# Shaping a minibinder against an Odoribacter HEAT repeat protein

The starting design is a 72-residue minibinder that lays its first and third helices across a largely helical surface of its target, a HEAT repeat domain-containing protein from Odoribacter.

Target sequence: MENNEEILKKISSGDPEAIAEAVDTVKENGDLVIAGKLLDILSQPLAPSTITIIANLLADIKDNQFKDLLIQKLEQTSEGTLKKELLRIVWESSLDYSSYLDHFLQILQEDDFTVAFEASTVIENLVPHLMPEQRTKLTDILQIFPEDKKFLAENILEELSYQE

Starting design: MLTEKQRKRFEQYFENLEEIFGDDFGVDFSFFSEEDFKAELEKKPDDRERRRFERIYKKLQRLIDKYEELAQ

A model of the two together, with the target as the first chain:
Amino acid sequence: MENNEEILKKISSGDPEAIAEAVDTVKENGDLVIAGKLLDILSQPLAPSTITIIANLLADIKDNQFKDLLIQKLEQTSEGTLKKELLRIVWESSLDYSSYLDHFLQILQEDDFTVAFEASTVIENLVPHLMPEQRTKLTDILQIFPEDKKFLAENILEELSYQE
Amino acid sequence: MLTEKQRKRFEQYFENLEEIFGDDFGVDFSFFSEEDFKAELEKKPDDRERRRFERIYKKLQRLIDKYEELAQ
């Protein structure tokens, strides 16, 4: 086995047994090359169950180098459904995305409510890991937030209040 | 007492959260009871899906609490 093209064909096949086999292979032997290819395949029309399988694989990656790949993909994505899925991968991940706070803040401010909602979840999960200067910056920005996002900003401010 | 602008804003937030429930979980969200939440939570296939559902529900509860506070 198991060049990356064969893995991607199995994941995209619609065959439950082939999909399960490919998932196991990625979990045991996956690297950043297959991770990047899995990110790219999410841009294609896929069954919802296949999207979930790919997203869960990506969320379980422990290699810190993956963070840049995900953020680059997020920057390239204008389509809201895919943006929501990428943001979900971030907040379900064990990797520390706090250095990318500004990327998530921009999405919170500028994107439609359903995408901004996912970004707010990312930011809430980042709060315990933020440095003091990041907390101050976040607090200041959230005070003057757009009206359509004010509820989300207030939720983040509440999370910040738990951190003395 | 809510102004009409405030009321419309809360209505939009509730509609947005209902849309998120429909998009992510395929559930027509028309309930706020703890009993309904627990029943739906037990249907989730793993802990990851349970955490997703719980986070959205908690944000809904915060919005309800704020609405009720401002409505007094």
């Amino acid at each position: 086995m198991e060049n990356n093209e064969e893995i991607l064909k199995k994941i995209s096949s619609g065959d439950p047994e082939a999909i399960a086999e490919a998932v196991d292979t990625v979990k045991e032997n996956g690297d950043l090359v297959i991770a990047g290819k899995l990110l790219d395949i999410l841009s294609q029309p896929l069954a919802p169950s296949t999207i979930t399988i790919i997203a869960n694989l990506l969320a379980d990656i422990k290699d810190n180098q993956f963070k840049d790949l995900l953020i680059q993909k997020l920057e390239q994505t204008s389509e809201g459904t895919l943006k929501k899925e990428l943001l979900r991968i971030v907040w379900e991940s064990s990797l520390d995305y706090s250095s990318y706070l500004d990327h998530f803040l921009q999405i919170l401010q500028e994107d439609d409510f359903t995408v901004a909602f996912e970004a707010s979840t990312v930011i809430e999960n980042l709060v315990p890991h933020l440095m003091p200067e990041q907390r101050t910056k976040l607090t200041d920005i959230l005070q003057i937030f757009p009206e359509d996002k004010k509820f989300l900003a207030e939720n983040i401010l509440e999370e910040l209040s738990y951190q003395e | 007492m809510l102004t009409e602008k405030q009321r419309k804003r809360f209505e939009q937030y509730f509609e947005n959260l209902e849309e998120i429930f429909g998009d992510d979980f395929g559930v027509d969200f028309s309930f706020f009871s703890e009993e309904d939440f627990k029943a739906e939570l037990e249907k989730k296939p793993d802990d990851r899906e349970r955490r997703r559902f719980e986070r959205i529900y908690k944000k809904l509860q915060r919005l309800i609490d704020k609405y009720e506070e401002l409505a007094q």

All structures and outcomes here come from prediction, with no affinity measured. Residues numbered above 72 belong to the target, and the rest to the binder unless stated otherwise.

Helix 1 rests Tyr13, Leu17 and Ile20 on an aromatic patch formed by Phe113, Phe117 and Phe151. Helix 3 reaches the surrounding polar residues with arginines and lysines. Each mutant is built from the best design so far, the current lead, and compared with it.

## The aromatic patch and its edges

What happens with E15A + K59Q? Glu15 has no steady target contact, while Lys59 lies on Phe117, hydrogen-bonds to Ser120 and Thr121, and forms a salt bridge with Glu124. The ranking holds about level, so the starting design stays. Gln59 keeps Phe117 and hydrogen-bonds to Asn155, which may offset the lost charge pair.

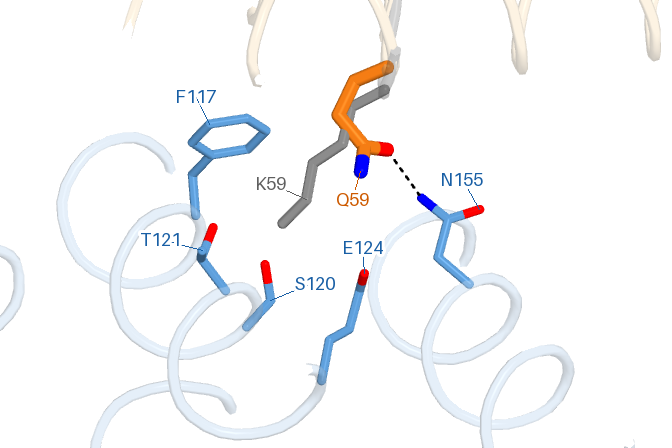
K59Q near target Phe117, Glu124 and Asn155, with the old side chain gray, the new one orange and target residues blue. Each close-up shows one of several predicted models, with close polar atoms joined by dashes; some don't hold up in repeat predictions, and the text doesn't count them.

How does L17D + E19F + I20V + K59L fare? Leu17, Ile20 and Lys59 all touch Phe117, and Glu19 grazes Thr114. This mutant ranks lower, with no reliable binding pose predicted. An aspartate against an aromatic face is a plausible cost, though no replacement is tested alone.

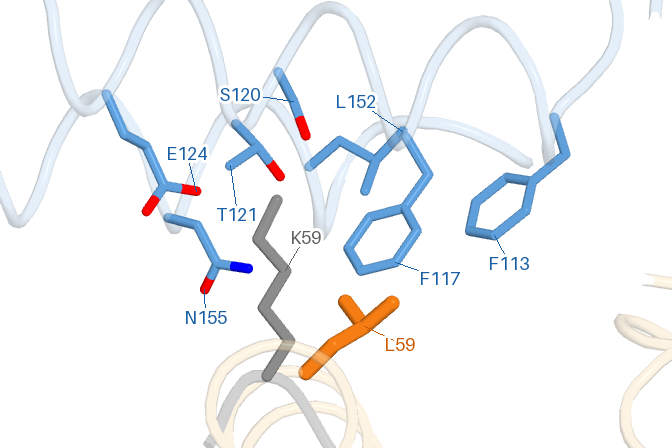
K59L beside target Phe117, Thr121 and Glu124.

What about Y13L + D23E? Tyr13 contacts Phe113, Asp148 and Phe151 and hydrogen-bonds to the target backbone, while Asp23 pairs with Lys84. The modelled interface improves, making this the current lead. Leu13 keeps the phenylalanines, Glu23 keeps Lys84, and Arg62 now pairs with Glu158. Tyrosine's hydrogen bonds appear dispensable, but either replacement could supply the gain.

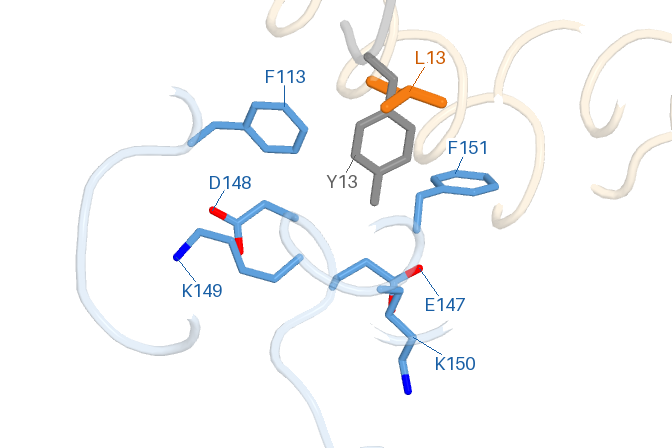
Y13L among target Phe113, Asp148 and Phe151.

Where does R9L + L17F + I20S + D24S land? Arg9 touches Glu147 and Phe151 and pairs with Glu154, Leu17 now only brushes Phe113, Ile20 covers Phe113, Thr114 and Phe117, and Asp24 pairs with Arg88. It ranks far lower. Phe17 reaches Phe117, but Leu9 keeps only Glu147, Ser20 keeps only Thr114, and Ser24 has no lasting partner. Lost nonpolar cover and salt bridges, including Glu23's, probably both contribute.

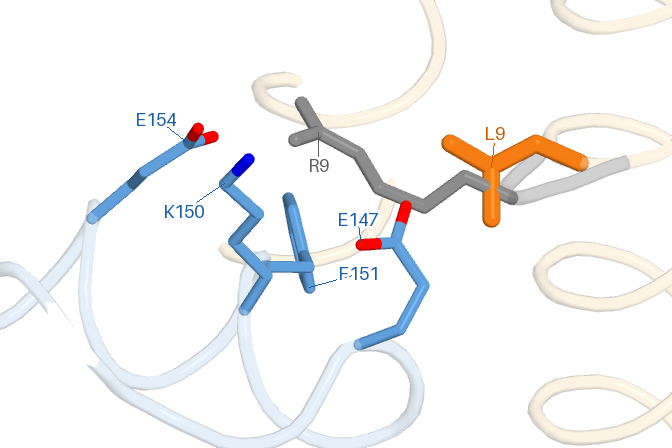
R9L near target Glu147, Phe151 and Glu154.

## Helix 3 and the polar rim

What does K59M do alone? Lys59 currently contacts Phe117, Ser120 and Glu124. The modelled interface deteriorates. Met59 lies against Phe117, Phe151 and Asn155 but gives up the hydrogen bond and salt bridge. Since glutamine was tolerated earlier, the position seems to want a polar tip, though not necessarily a charge.

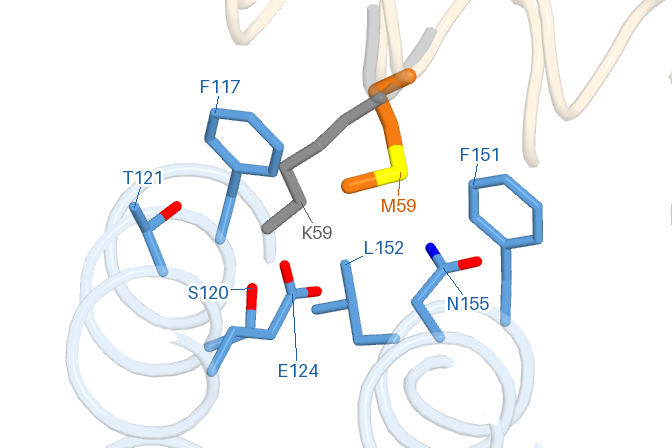
K59M among target Phe117, Glu124, Phe151 and Asn155.

How does the interface respond to E23M + R52T + I56V + R62Y? Glu23 pairs with Lys84, Arg52 with Glu85 and Glu92, and Arg62 with Glu158, while Ile56 skims Arg88, Phe117 and Glu118. The mutant ranks far lower and has no dependable pose. Removing charge pairs across the rim all at once is a likely cause.

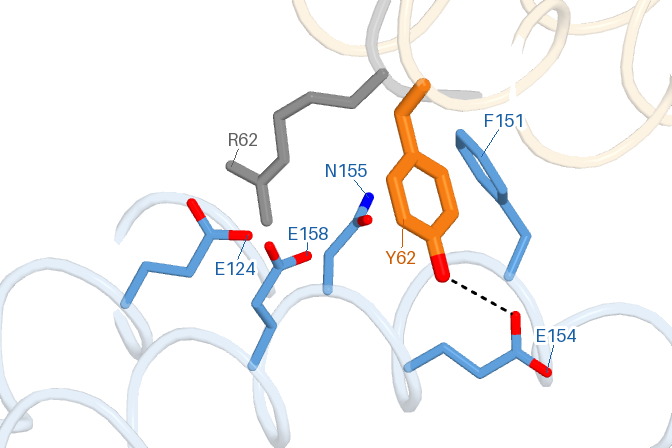
R62Y near target Asn155 and Glu158.

## Across both contact helices

What follows from L13W + D24L + R55H + R62K? Leu13 touches Phe113 and Phe151, and Asp24 pairs with Arg88 but sits near the like-charged Glu118. Arg55 lies on Trp91, and Arg62 engages Asn155 and Glu158. The mutant ranks higher and becomes the current lead, in a shifted pose.

Trp13 adds Lys150 and a hydrogen bond to the Asp148 backbone, while Leu17 now meets Phe113, Phe117 and Phe151. His55 rests on Phe117 and hydrogen-bonds to Thr121, Lys62 keeps arginine's partners, and Leu24 brushes Arg88. Fuller aromatic packing and less repulsion near Glu118 could both help, but the credit cannot be divided.

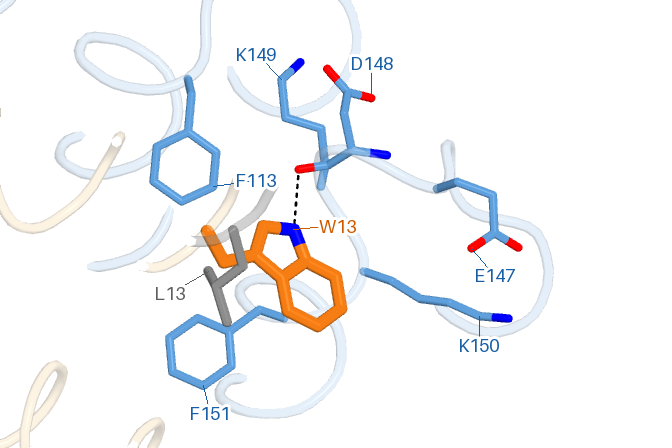
L13W among target Phe113, Asp148, Lys150 and Phe151.

What becomes of R9Y + I20H? Arg9 touches Glu147 and Asp148, and Ile20 sits on Thr114 and Phe117. The modelled interface deteriorates sharply. Tyr9 hydrogen-bonds to Asp148, His20 turns to Lys84, and the pose moves so that Trp13 and Leu17 lose Phe151. That disturbed packing may explain the drop.

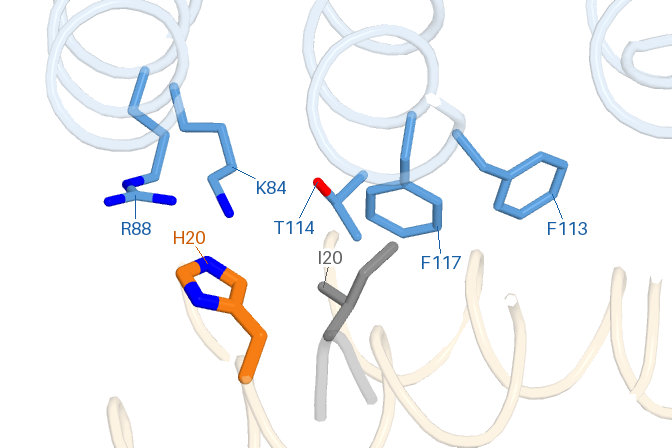
I20H near target Lys84, Thr114 and Phe117.

And E23L + R51Q + K59S + K62R? Glu23, Lys59 and Lys62 pair with Lys84, Glu124 and Glu158 respectively, while Arg51 grazes Trp91 and Glu92. This one ranks far lower. Leu23 and Gln51 find no steady partner, and Ser59 keeps only Phe117. Arg62 bridges Glu124 and Glu158, apparently too little compensation for the losses, which include Arg52's pairing with Glu85.

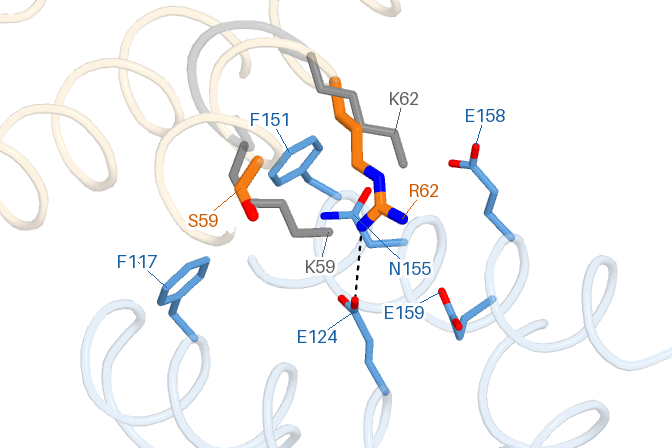
K62R + K59S near target Phe117, Glu124 and Glu158.

What comes of N16L + K62N? Asn16 rests on Phe113, and Lys62 hydrogen-bonds to Asn155 besides pairing with Glu158. The mutant ranks lower. Leu16 still touches Phe113, but Asn62 scarcely reaches Asn155, suggesting that a short, neutral side chain serves this acidic edge poorly.

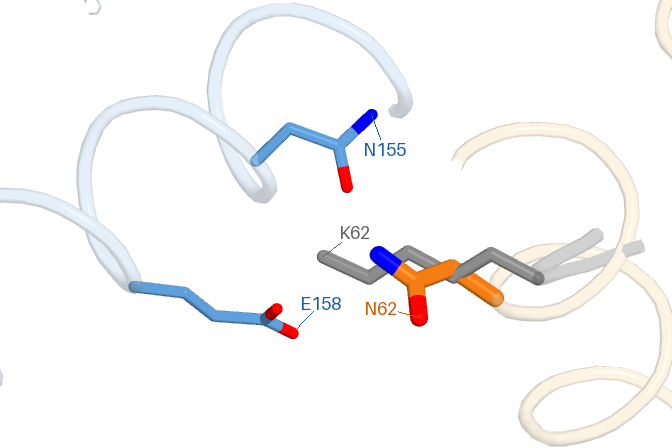
K62N beside target Asn155 and Glu158.

How does W13Y + K38E compare? Trp13 spans Phe113, Lys150 and Phe151 and bonds to the Asp148 backbone, whereas Lys38, on helix 2, makes no steady target contact. The ranking falls much lower. Tyr13 touches just Asp148 and Phe151, and Leu17 loses Phe113 and Phe151. The smaller ring is the likelier cause, although the distant charge reversal may matter.

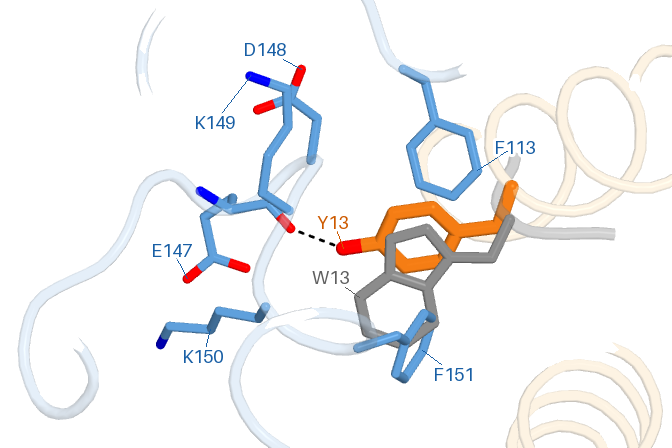
W13Y among target Phe113, Asp148 and Phe151.

## Around the start of helix 3

What is the effect of E19K + D46N + R48A + K62Q? Glu19 brushes Thr114, and Asp46, in a loop, hydrogen-bonds to target Asn56. Arg48 touches Glu92 and target Ala59 and pairs with target Asp60, while Lys62 holds Asn155 and Glu158. The modelled interface deteriorates greatly. Ala48 retains only Glu92, and the other new residues make faint contact at most. Lost salt bridges at both ends of helix 3 probably contribute.

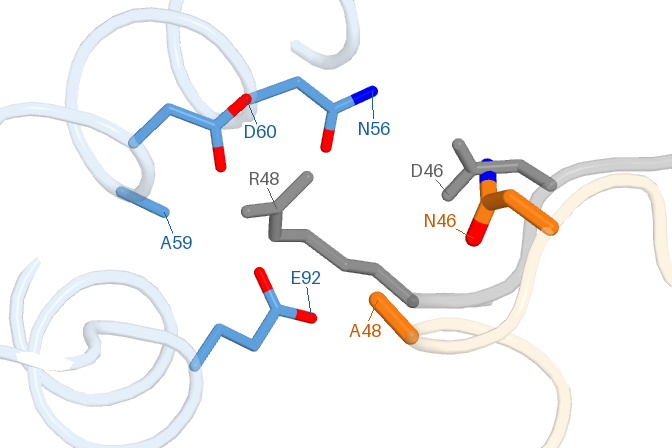
R48A + D46N near target Asn56, Ala59, Asp60 and Glu92.

Where does L17K + R48K + R52N + K59L rank? Leu17 sits amid the phenylalanines, Arg48 pairs with target Asp60, Arg52 with Glu85 and Glu92, and Lys59 with Glu124. It comes out far lower, without a trustworthy pose. Putting a charge into the aromatic patch while removing charges from the rim plausibly mismatches both regions.

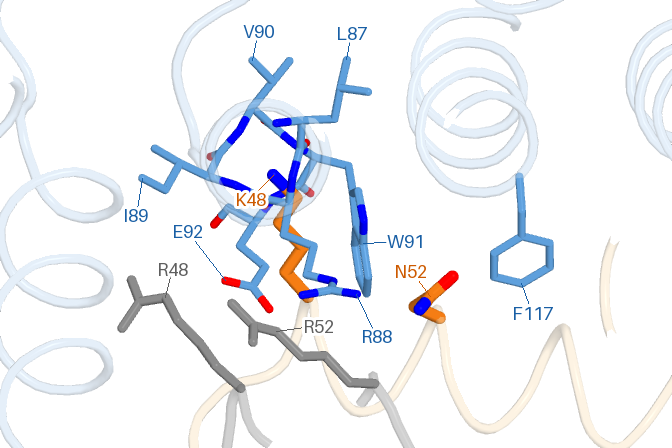
R48K + R52N laid onto the earlier design's pose, near target Arg88, Trp91 and Glu92.

What about I20Y + R52I? Ile20 covers Thr114 and Phe117, and Arg52, besides its salt bridges, lies against Trp91 and the like-charged Arg88. The ranking is essentially unchanged, and the current lead stays. Tyr20 keeps isoleucine's contacts, reaches Lys84 and hydrogen-bonds to Arg88 and Glu118. Ile52 still touches Arg88 and Trp91, while Arg51 takes over Glu92. Gains and losses may cancel.

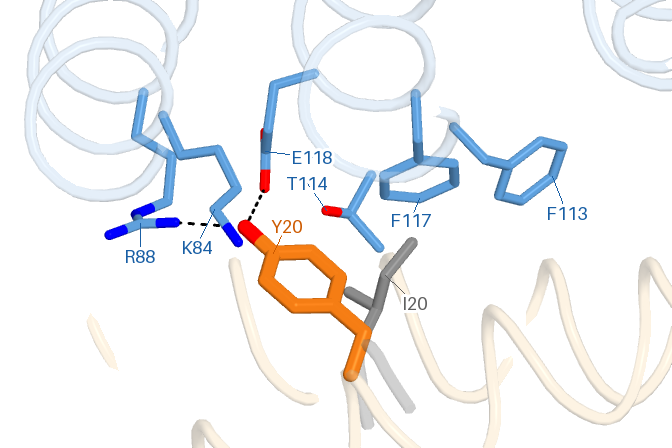
I20Y among target Arg88, Thr114, Phe117 and Glu118.

## Along the length of the interface

How does K62R + L63V turn out? Lys62 engages Asn155 and Glu158, and Leu63 rests on Phe151. The mutant ranks far lower. Arg62 switches to Glu124, Val63 still touches Phe151, and Trp13 and Leu17 lose Phe113. Arginine served at 62 in earlier leads, so the shorter valine or the combination may be responsible.

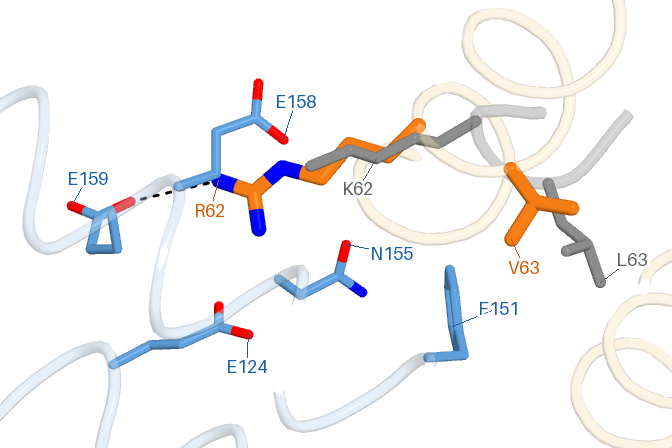
K62R + L63V near target Glu124, Phe151 and Glu158.

What happens with E23A + R48A + R52N + K66L? The old residues pair, in order, with target Lys84, Asp60, Glu85 and Glu92, and Glu154. The modelled interface deteriorates severely, leaving no convincing pose. Every replacement removes a charge, which suggests that the rim's salt bridges matter collectively.

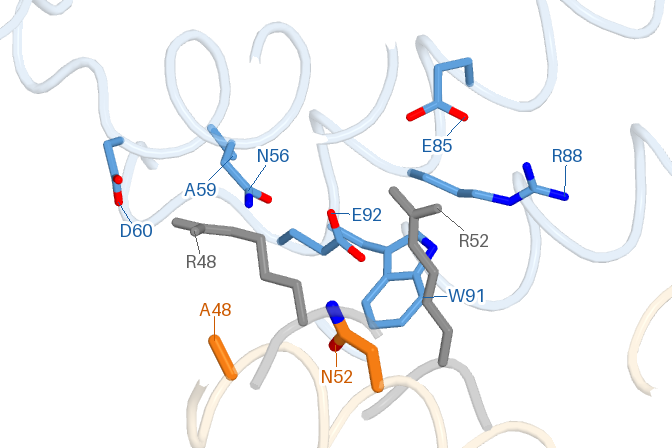
R52N + R48A laid onto the earlier design's pose, near target Asp60, Glu85 and Glu92.

What does N16G do alone? Asn16 lies against Phe113. The mutant ranks higher and becomes the current lead. Gly16 only grazes Phe113 and Thr114, Glu19 settles on Thr114, and Arg52 lies against Glu92, though Leu17 loses Phe151. Glycine usually destabilizes helices but may allow a closer approach here; the contacts do not clearly explain the gain.

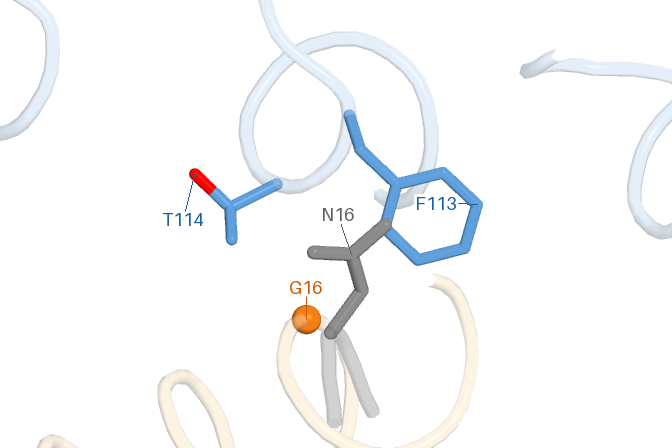
N16G beside target Phe113 and Thr114.

## What this target wants

The best design carries Y13W + N16G + D23E + D24L + R55H + R62K. It ranks far higher than the start, and its interface is predicted with confidence.

Final design: MLTEKQRKRFEQWFEGLEEIFGELFGVDFSFFSEEDFKAELEKKPDDRERRRFEHIYKKLQKLIDKYEELAQ

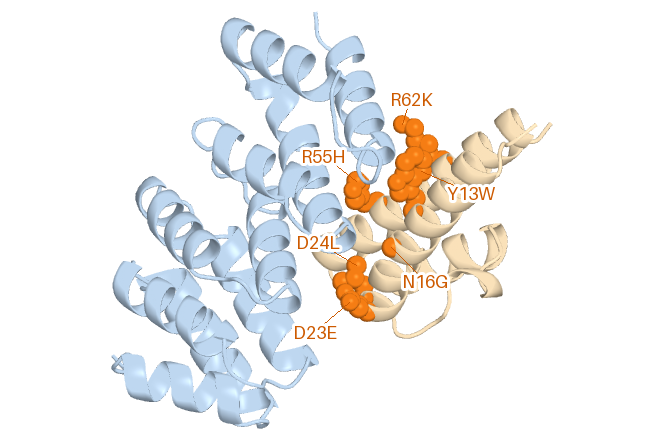
The final complex, with the target pale blue, the binder pale orange and side chains that differ from the start as orange spheres.

The predictions favor nonpolar cover over target Phe113, Phe117 and Phe151, supplied by Trp13, Leu17, Ile20, Ile56 and Leu63, with His55 also bonding to Thr121. They prefer glycine to asparagine at 16, and tolerate Tyr20 when it accompanies Ile52.

Around that core, they favor long, charged side chains: Glu23 for Lys84, Arg48 for target Asp60, Arg52 for Glu85 and Glu92, Lys59 for Glu124, Lys62 for Glu158, and Lys66 for Glu154. Among these, only position 59 is tested alone, and it appears to need a polar tip.

The predictions argue against a charge at 17, serine or histidine at 20, a return to tyrosine at 13, short or neutral residues at 62, and removing several rim charges together. These warnings all rest on combined replacements, so the overall pattern is firmer than any single choice.